User: The target is a DUF4332 domain-containing protein from Pseudoalteromonas, possibly just one domain of it. Where does this antibody Fv sit?

Target: MRCPEIDDLEFSERGKLAVKEIRRIKEINQWLSATITVGTFANIFAGNGIIKSHYNLTQTDFDAFSTALKSSPSIARKTIETISGLQAIKAKTSKERQFWKAVYNGCEAAK

Starting Fv: VH: QVQLVQSGAEVRKPGASVKVSCKASGDTYIYTYDSWVRQAPGQGLEWMGGIFLFAGKTNYAQAFQGRVTITANESTSTAYMELSSLRSEDTAIYYCARLDFDVFALAYWGAGTLVTVSS VL: DIQMTQSPSTLSASIGDRVTITCRASEGIRSNLAWYQQKPGKAPKLLIYKASSLQSGAPSRFSGSGSGTDFTLTISSLQPDDFATYYCQQLYDEPLTFGGGTKLEIK

Modelled complex:
């Protein structure tokens, strides 16, 4: 799957709850912080602050996250997959659906 | 705190099936992962499989592939393990255990269910 | 599948002894290792998580160390309540395999 580029992503209230659940996975949080030290995915999933009103995500952001998730412990990876799959099904905006689908499936940036 | 309550002991003949339940009570989470672990008499712990309760997504150890089915009823917070084509070697205590994502380990265990397979 | 080799299989020790149990993974599991204590007729009980973190309510004489493939559980001064069987488990990849166990017996 080719990684998307998403400008001005706004999470639904349901999506914000899903982000908070992913943040509670300490193994992933510690690993994401060590692997992706700055950037949008670190702010979304590794942060402990306020979930921003909007985010901009590049194909490179998604590719880095997808690659890093493949090397994580299988339970943490499968938990994130499960959460993101359910959010993709329930997403009401095209941008949020693209986001959760890309997290769920994994992706690669264009060559 | 979570408490895992398992169904009672079972006796079966070779070739039969058994289904053991594991009901969670107390503070139950939406995103839970339960493992099934068995222990034959005098033997160690053997991981059989796991399930993400609300999604019904499973994985099984190779030794049990094709004989074990793990299912869940999310509305009752109950997981089930069914083992088919029973043999005398399947005589064991069967535990359910829940992953605590804050510690990333099986922090909650049921008391176990003895399954005896005899002719 | 990740194999967990635990040693020794049986360990005899006296009250007050320093006890060390080892666990080796067949491939790297980072720090995704737990230690459990099991007494006869009881379910296993979590002692150590993420290789070195002490579970709430576990005695401070228990400690864990290691990362990657080689892990150690240490009891600094053995007490009567510590005679039990100990298991390691990796939580890095399914199947979430256990070590073979170490039965700790009174000498």
């Amino acid at each position: 799957m080719r990684c998307p580029e998403i400008d001005d992503l706004e999470f639904s209230e349901r999506g914000k709850l899903a982000v908070k659940e992913i943040r509670r996975i300490k193994e992933i949080n510690q690993w994401l912080s060590a692997t992706i030290t700055v950037g949008t995915f670190a702010n979304i999933f590794a942060g402990n602050g306020i979930i921003k009103s909007h985010y901009n995500l590049t194909q490179t952001d998604f590719d880095a996250f997808s690659t890093a998730l493949k090397s994580s412990p299988s339970i943490a990876r499968k938990t994130i997959e499960t959460i993101s799959g359910l959010q993709a099904i329930k997403a009401k905006t095209s941008k949020e659906r693209q986001f959760w689908k890309a997290v769920y499936n994994g992706c690669e940036a264009a060559k | 705190q979570v408490q895992l309550v398992q169904s009672g002991a079972e006796v079966r003949k070779p070739g039969a099936s058994v289904k053991v339940s594991c009901k969670a009570s107390g503070d139950t989470y939406i995103y839970t992962y339960d493992s099934w672990v068995r222990q034959a008499p005098g033997q160690g712990l053997e991981w059989m499989g796991g399930i993400f309760l609300f999604a019904g997504k499973t994985n099984y150890a190779q030794a049990f592939q094709g004989r074990v089915t793990i299912t869940a009823n999310e509305s009752t917070s109950t997981a089930y393990m069914e083992l088919s084509s029973l043999r005398s070697e399947d005589t064991a205590i069967y535990y359910c255990a829940r992953l605590d994502f804050d510690v990333f380990a099986l922090a909650y265990w049921g008391a176990g269910t003895l399954v005896t397979v005899s002719s | 599948d990740i194999q967990m080799t635990q040693s020794p299989s049986t360990l005899s020790a006296s009250i007050g002894d320093r006890v060390t149990i080892t666990c080796r993974a067949s491939e790297g599991i980072r720090s995704n290792l737990a230690w459990y204590q099991q007494k006869p007729g009881k379910a296993p009980k979590l002692l150590i998580y993420k290789a070195s973190s002490l579970q709430s309510g576990a005695p401070s004489r228990f400690s864990g160390s290691g990362s990657g493939t080689d892990f150690t559980l240490t009891i600094s001064s053995l007490q009567p309540d510590d005679f039990a069987t100990y298991y390691c488990q990796q939580l890095y990849d399914e199947p979430l395999t256990f070590g073979g166990g170490t039965k700790l017996e009174i000498k």

Advisor: On a mostly helical site, spanning target residues K20 to E27 and S71 to L86. HC and LC mark the binder's heavy and light chains, each numbered sequentially. Structures and outcomes here all come from prediction, with nothing measured. Each mutant is compared with the template, the best design so far.

User: What happens with HC F52K, HC F101R and LC N32H together?

Advisor: This mutant is computed to be strongly unfavorable, with no reliable pose. HC F52 in CDR-H2 and HC F101 in CDR-H3 both lie against target I75 and T79, while LC N32 only grazes the target. Putting charges on that largely nonpolar patch may be costly, but the edits cannot be separated.

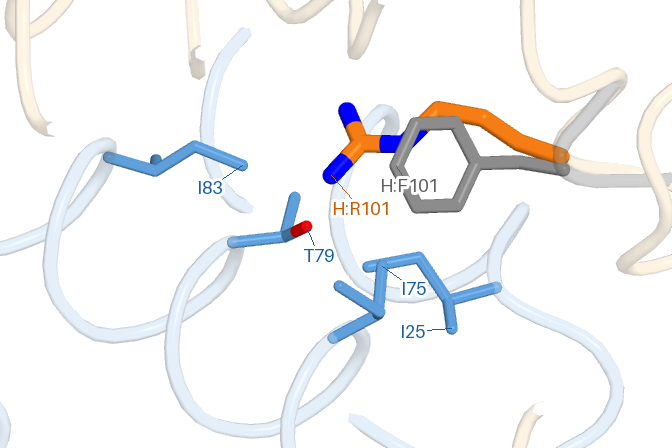
HC F101R, overlaid on the earlier pose near target I25, I75, T79 and I83, with the old side chain gray, the new one orange and target residues blue. The close-ups each come from a single predicted structure, whose polar contacts are dashed; some don't hold up in repeat predictions, and the text doesn't count them.

User: And HC I30L?

Advisor: That edit is computed to be favorable. In CDR-H1, isoleucine makes no consistent contact, whereas leucine rests against target E21. Branching farther from the backbone may help it reach. This becomes the template.

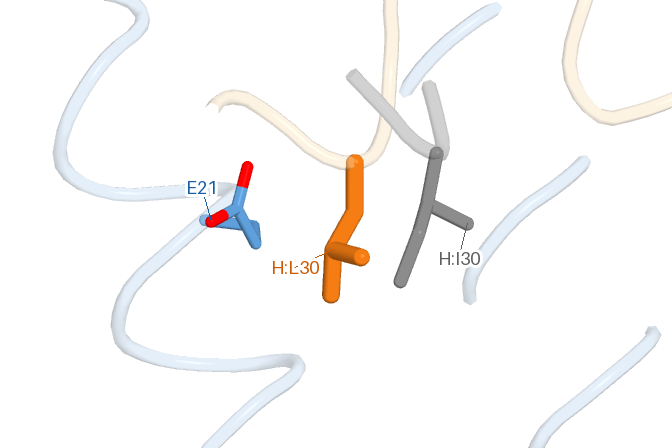
HC I30L beside target E21.

User: How does HC F101Y fare?

Advisor: It comes out neutral, so the template stays. The ring keeps target I25 and T79 and gains a hydrogen bond to T79, but loses I75. The gain and loss plausibly cancel.

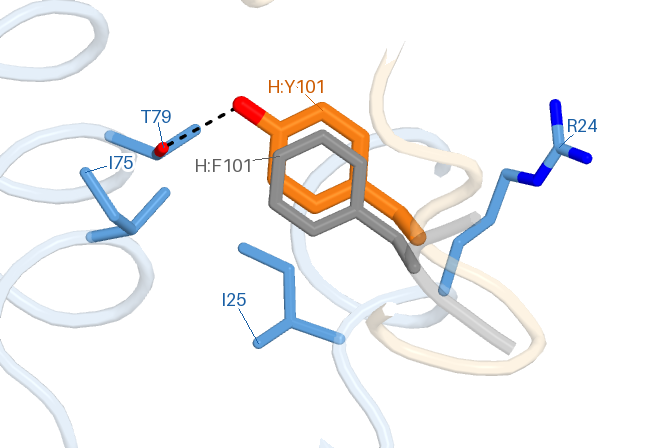
HC F101Y with target R24, I25, I75 and T79.

User: What about HC Y31A?

Advisor: The computed effect is unfavorable. This CDR-H1 tyrosine spans target E21 and I83, and alanine keeps only I83. Contacts elsewhere change too, including a lost hydrogen bond from LC Y92 to the target S71 backbone. The large ring probably helps seat the Fv.

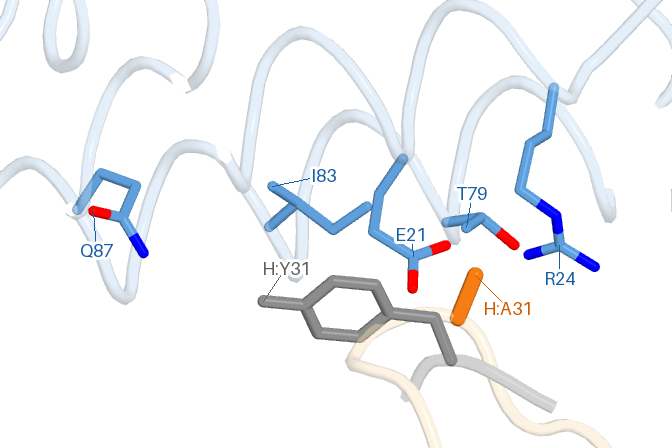
HC Y31A among target E21, R24, T79, I83 and Q87.

User: Suppose we combine HC L30R, HC F101M and LC R30F.

Advisor: Together they are computed to be unfavorable. HC R30 loses the leucine's contact with target E21, and HC M101 keeps I75 but gives up I25 and T79. LC F30 settles against target S71, while LC Y92 loses its hold on S71 and P73. Thinner packing could explain the result, though no single edit can be blamed.

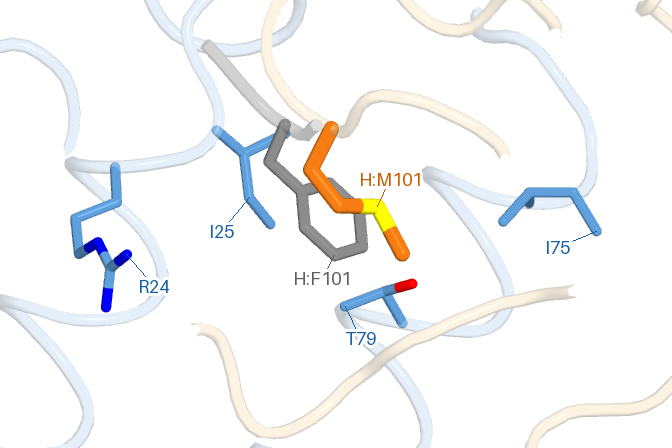
HC F101M near target R24, I25, I75 and T79.

User: What does LC N32W do?

Advisor: It is computed to be unfavorable. The CDR-L1 asparagine hydrogen-bonds to target E27 and touches P73. Tryptophan touches both but loses that bond, and the bond from LC Y92 to target S71 also goes. Extra bulk seems a poor exchange for these polar contacts.

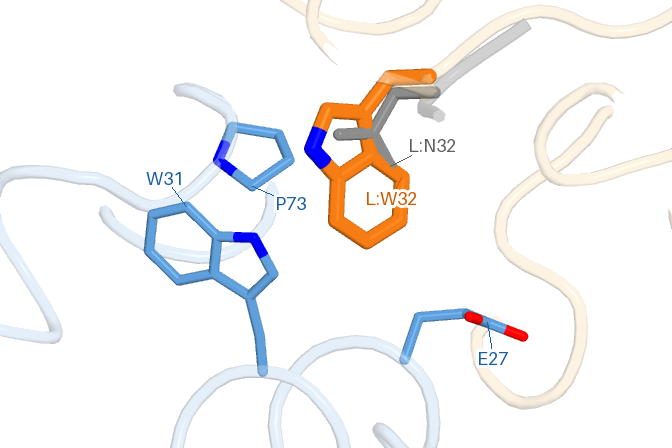
LC N32W with target E27, W31 and P73.

User: And HC F101R by itself?

Advisor: Alone, it is computed to be unfavorable. Arginine forms a salt bridge with target E21, but comes close to the like-charged R24 and abandons the packing on I25, I75 and T79. HC L30 also loses target E21. The salt bridge apparently cannot make up for the ring.

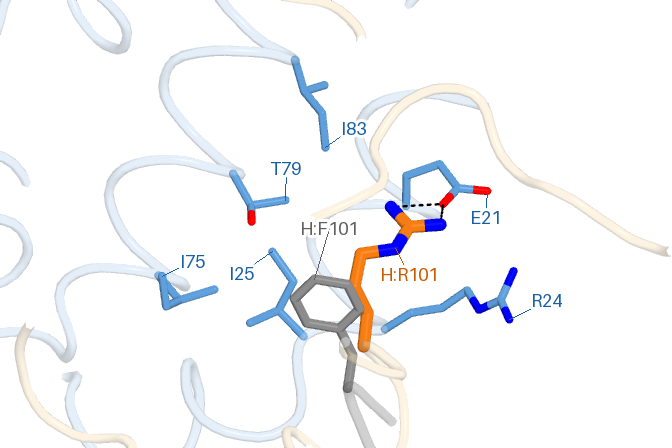
HC F101R amid target E21, R24, I25, I75, T79 and I83.

User: How about HC Y33V, HC D102Y and LC E94T?

Advisor: The combination is computed to be highly unfavorable, and no dependable pose emerges. In the template, HC Y33 contacts target I75, and HC D102 just brushes R24 and K26. LC E94 in CDR-L3 touches target I75, bonds to S74 through its backbone and forms a salt bridge with K78. Threonine cannot supply that charge, but any of these edits could contribute.

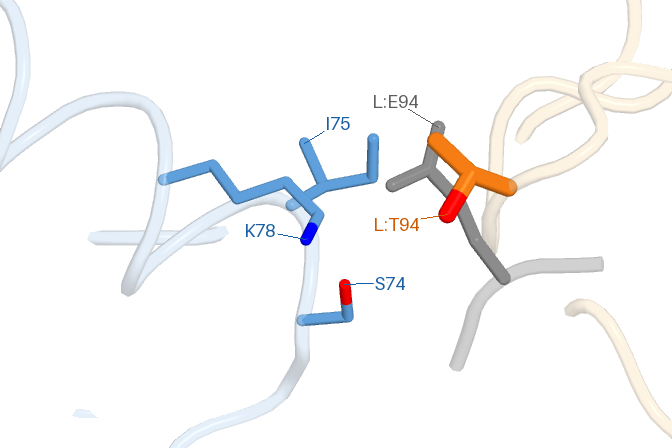
LC E94T near target S74, I75 and K78.

User: What if the only edit is HC Y33S?

Advisor: That is computed to be strongly unfavorable, leaving no trustworthy pose. Serine is probably too small to replace the ring against target I75, and the tyrosine may also support neighboring loops. The valine in the previous mutant could have the same shortcoming.

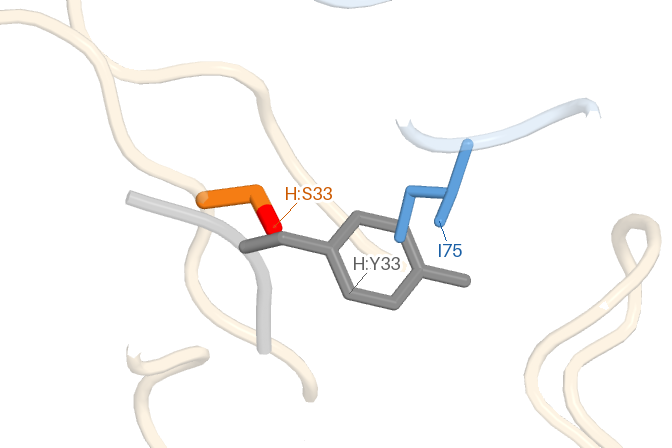
HC Y33S beside target I75.

User: What comes of HC Y29D, HC L30T and HC F101Y?

Advisor: The computed result is essentially unchanged, and the template is kept. HC D29 replaces ring packing on target R24 with a salt bridge, HC T30 loses E21, and HC Y101 again exchanges I75 for a hydrogen bond to T79. Since HC F101Y alone is neutral, the CDR-H1 edits may offset each other.

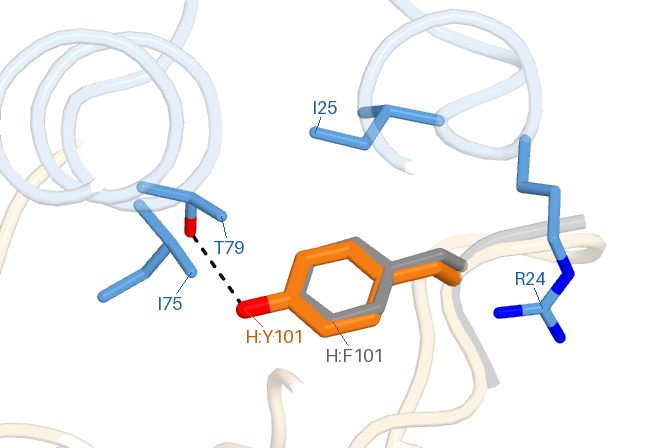
HC F101Y alongside target R24, I25, I75 and T79.

User: And HC Y29W, HC F52N and LC L91F?

Advisor: This set is computed to be very unfavorable, with the pose left uncertain. In the template, HC Y29 leans on target R24, HC F52 covers I75, K78 and T79, and LC L91 hardly reaches P73. A small polar residue at HC 52 may cover that surface poorly, or the larger rings may crowd their surroundings.

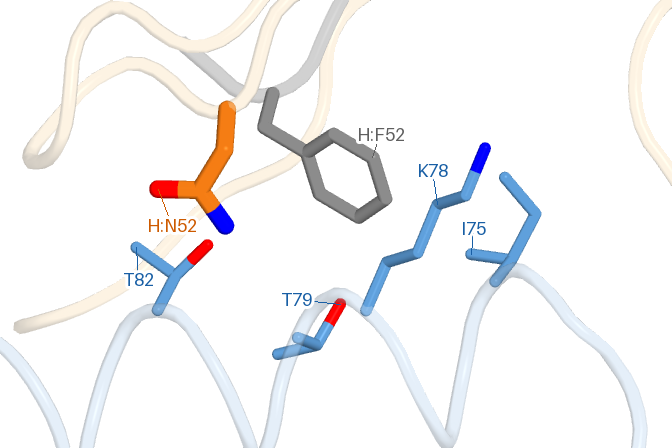
HC F52N near target I75, K78, T79 and T82.

User: What about HC F52I, HC F101Y and HC F104L?

Advisor: These are computed to be favorable, and all three enter the template. HC I52 contacts target K78 and T82, while HC Y101 lies against R24 and I25 and hydrogen-bonds to T79. HC L104 keeps E27 from a footprint that also included P73, I75 and A76.

Meanwhile, HC Y31 gains backbone hydrogen bonds to target E21 and R24 and reaches L86, although LC N32 loses its bond to E27. The smaller side chains may let CDR-H1 settle more closely, but the credit belongs to the group.

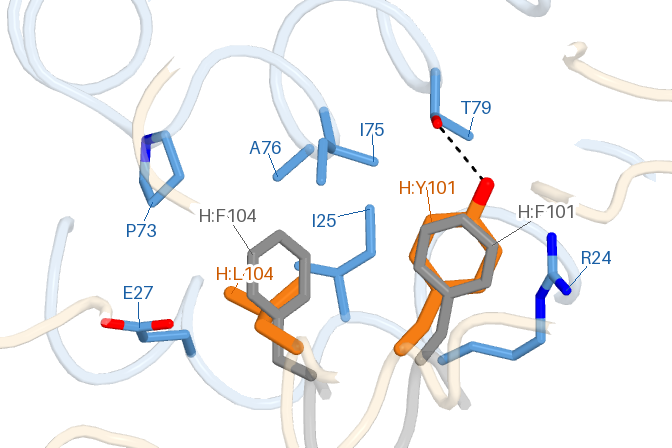
HC F101Y and HC F104L with target R24, I25, E27, P73, I75, A76 and T79.

User: How do HC Y101L, LC L91I and LC L96F fare?

Advisor: They are computed to be unfavorable, and the pose moves. HC L101 touches target T79 and T82 but loses R24, I25 and the hydrogen bond. LC I91 picks up target I75 as LC F96 moves from I75 to S74. HC Y29 and HC L30 let go of target E21, suggesting that the new contacts come at CDR-H1's expense.

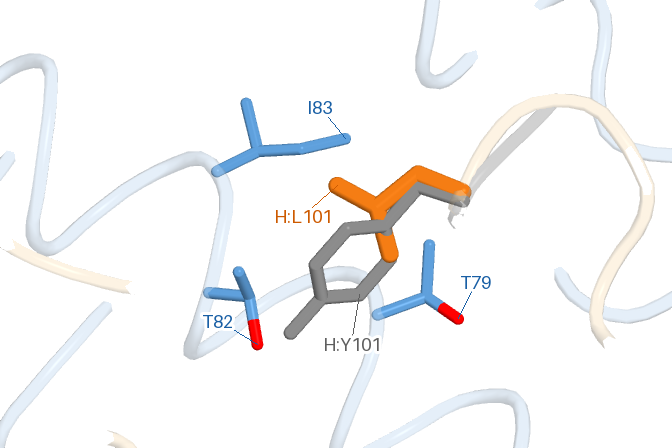
HC Y101L near target T79, T82 and I83, with the old binder overlaid on the new pose.

User: And HC L30G, HC L104D and LC N32D?

Advisor: That mutant is computed to be severely unfavorable and has no convincing pose. In the template, HC L104 contacts target E27 and LC N32 contacts nearby P73, so the aspartates may be repelled by E27. Glycine could also loosen HC 30, whose backbone bonds to target E21. The individual effects are unresolved.

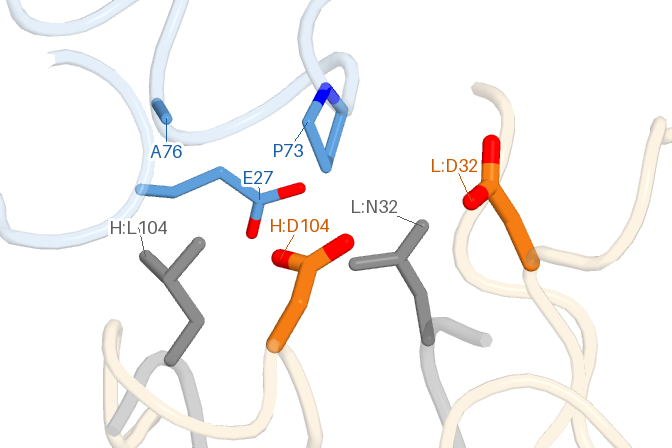
HC L104D and LC N32D near target E27, P73 and A76.

User: What does HC D102S do?

Advisor: It is computed to be favorable and joins the template. The aspartate rests against target K26 without a salt bridge, whereas serine's backbone hydrogen-bonds to the backbone of R24. HC Y31 also takes over target T82 from HC I52. A smaller, uncharged residue may let CDR-H3 approach more closely.

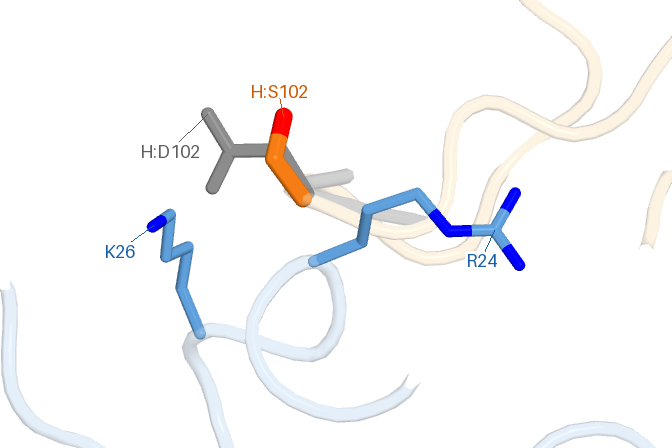
HC D102S with target R24 and K26.

User: Which design is best overall?

Advisor: The one carrying HC I30L, F52I, F101Y, D102S and F104L, with LC unchanged. It is computed to be far more favorable than the start, and its predicted interface is confident.

Final Fv: VH: QVQLVQSGAEVRKPGASVKVSCKASGDTYLYTYDSWVRQAPGQGLEWMGGIILFAGKTNYAQAFQGRVTITANESTSTAYMELSSLRSEDTAIYYCARLDYSVLALAYWGAGTLVTVSS VL: DIQMTQSPSTLSASIGDRVTITCRASEGIRSNLAWYQQKPGKAPKLLIYKASSLQSGAPSRFSGSGSGTDFTLTISSLQPDDFATYYCQQLYDEPLTFGGGTKLEIK

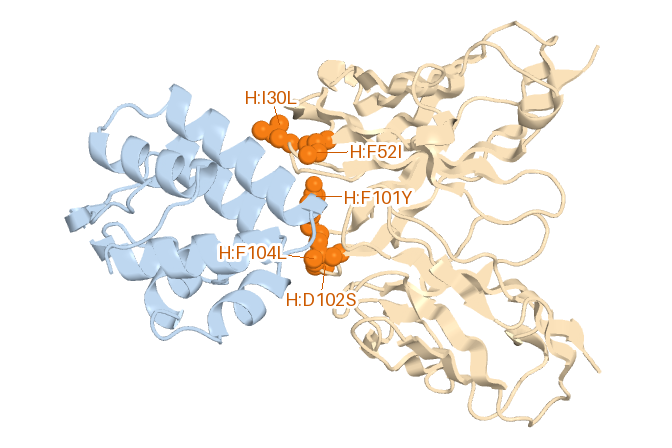
The final complex, with the target pale blue, the binder pale orange and side chains that differ from the start as orange spheres.

User: So what does this target want from a binder?

Advisor: The predictions favor aromatic rings at three positions: HC Y33 against target I75, HC Y31 across E21, T82, I83 and L86, and phenylalanine or tyrosine at HC 101 against I25 and T79. They favor leucine over isoleucine at HC 30, and serine over aspartate at HC 102, where backbone bonding reaches target R24. Medium nonpolar side chains suit HC 52 and HC 104, though that evidence comes from a combined mutant.

The modelled interface also uses LC Y92, D93 and E94 to hydrogen-bond to target S74, LC L96 to cover I75, and salt bridges from LC E94 to K78 and LC K50 to E27. Most of these residues are not tested individually.

The predictions argue against shrinking HC 31 or HC 33, arginine at HC 101 and tryptophan at LC 32. More tentatively, they disfavor polar or charged residues at HC 52 and added negative charge near target E27.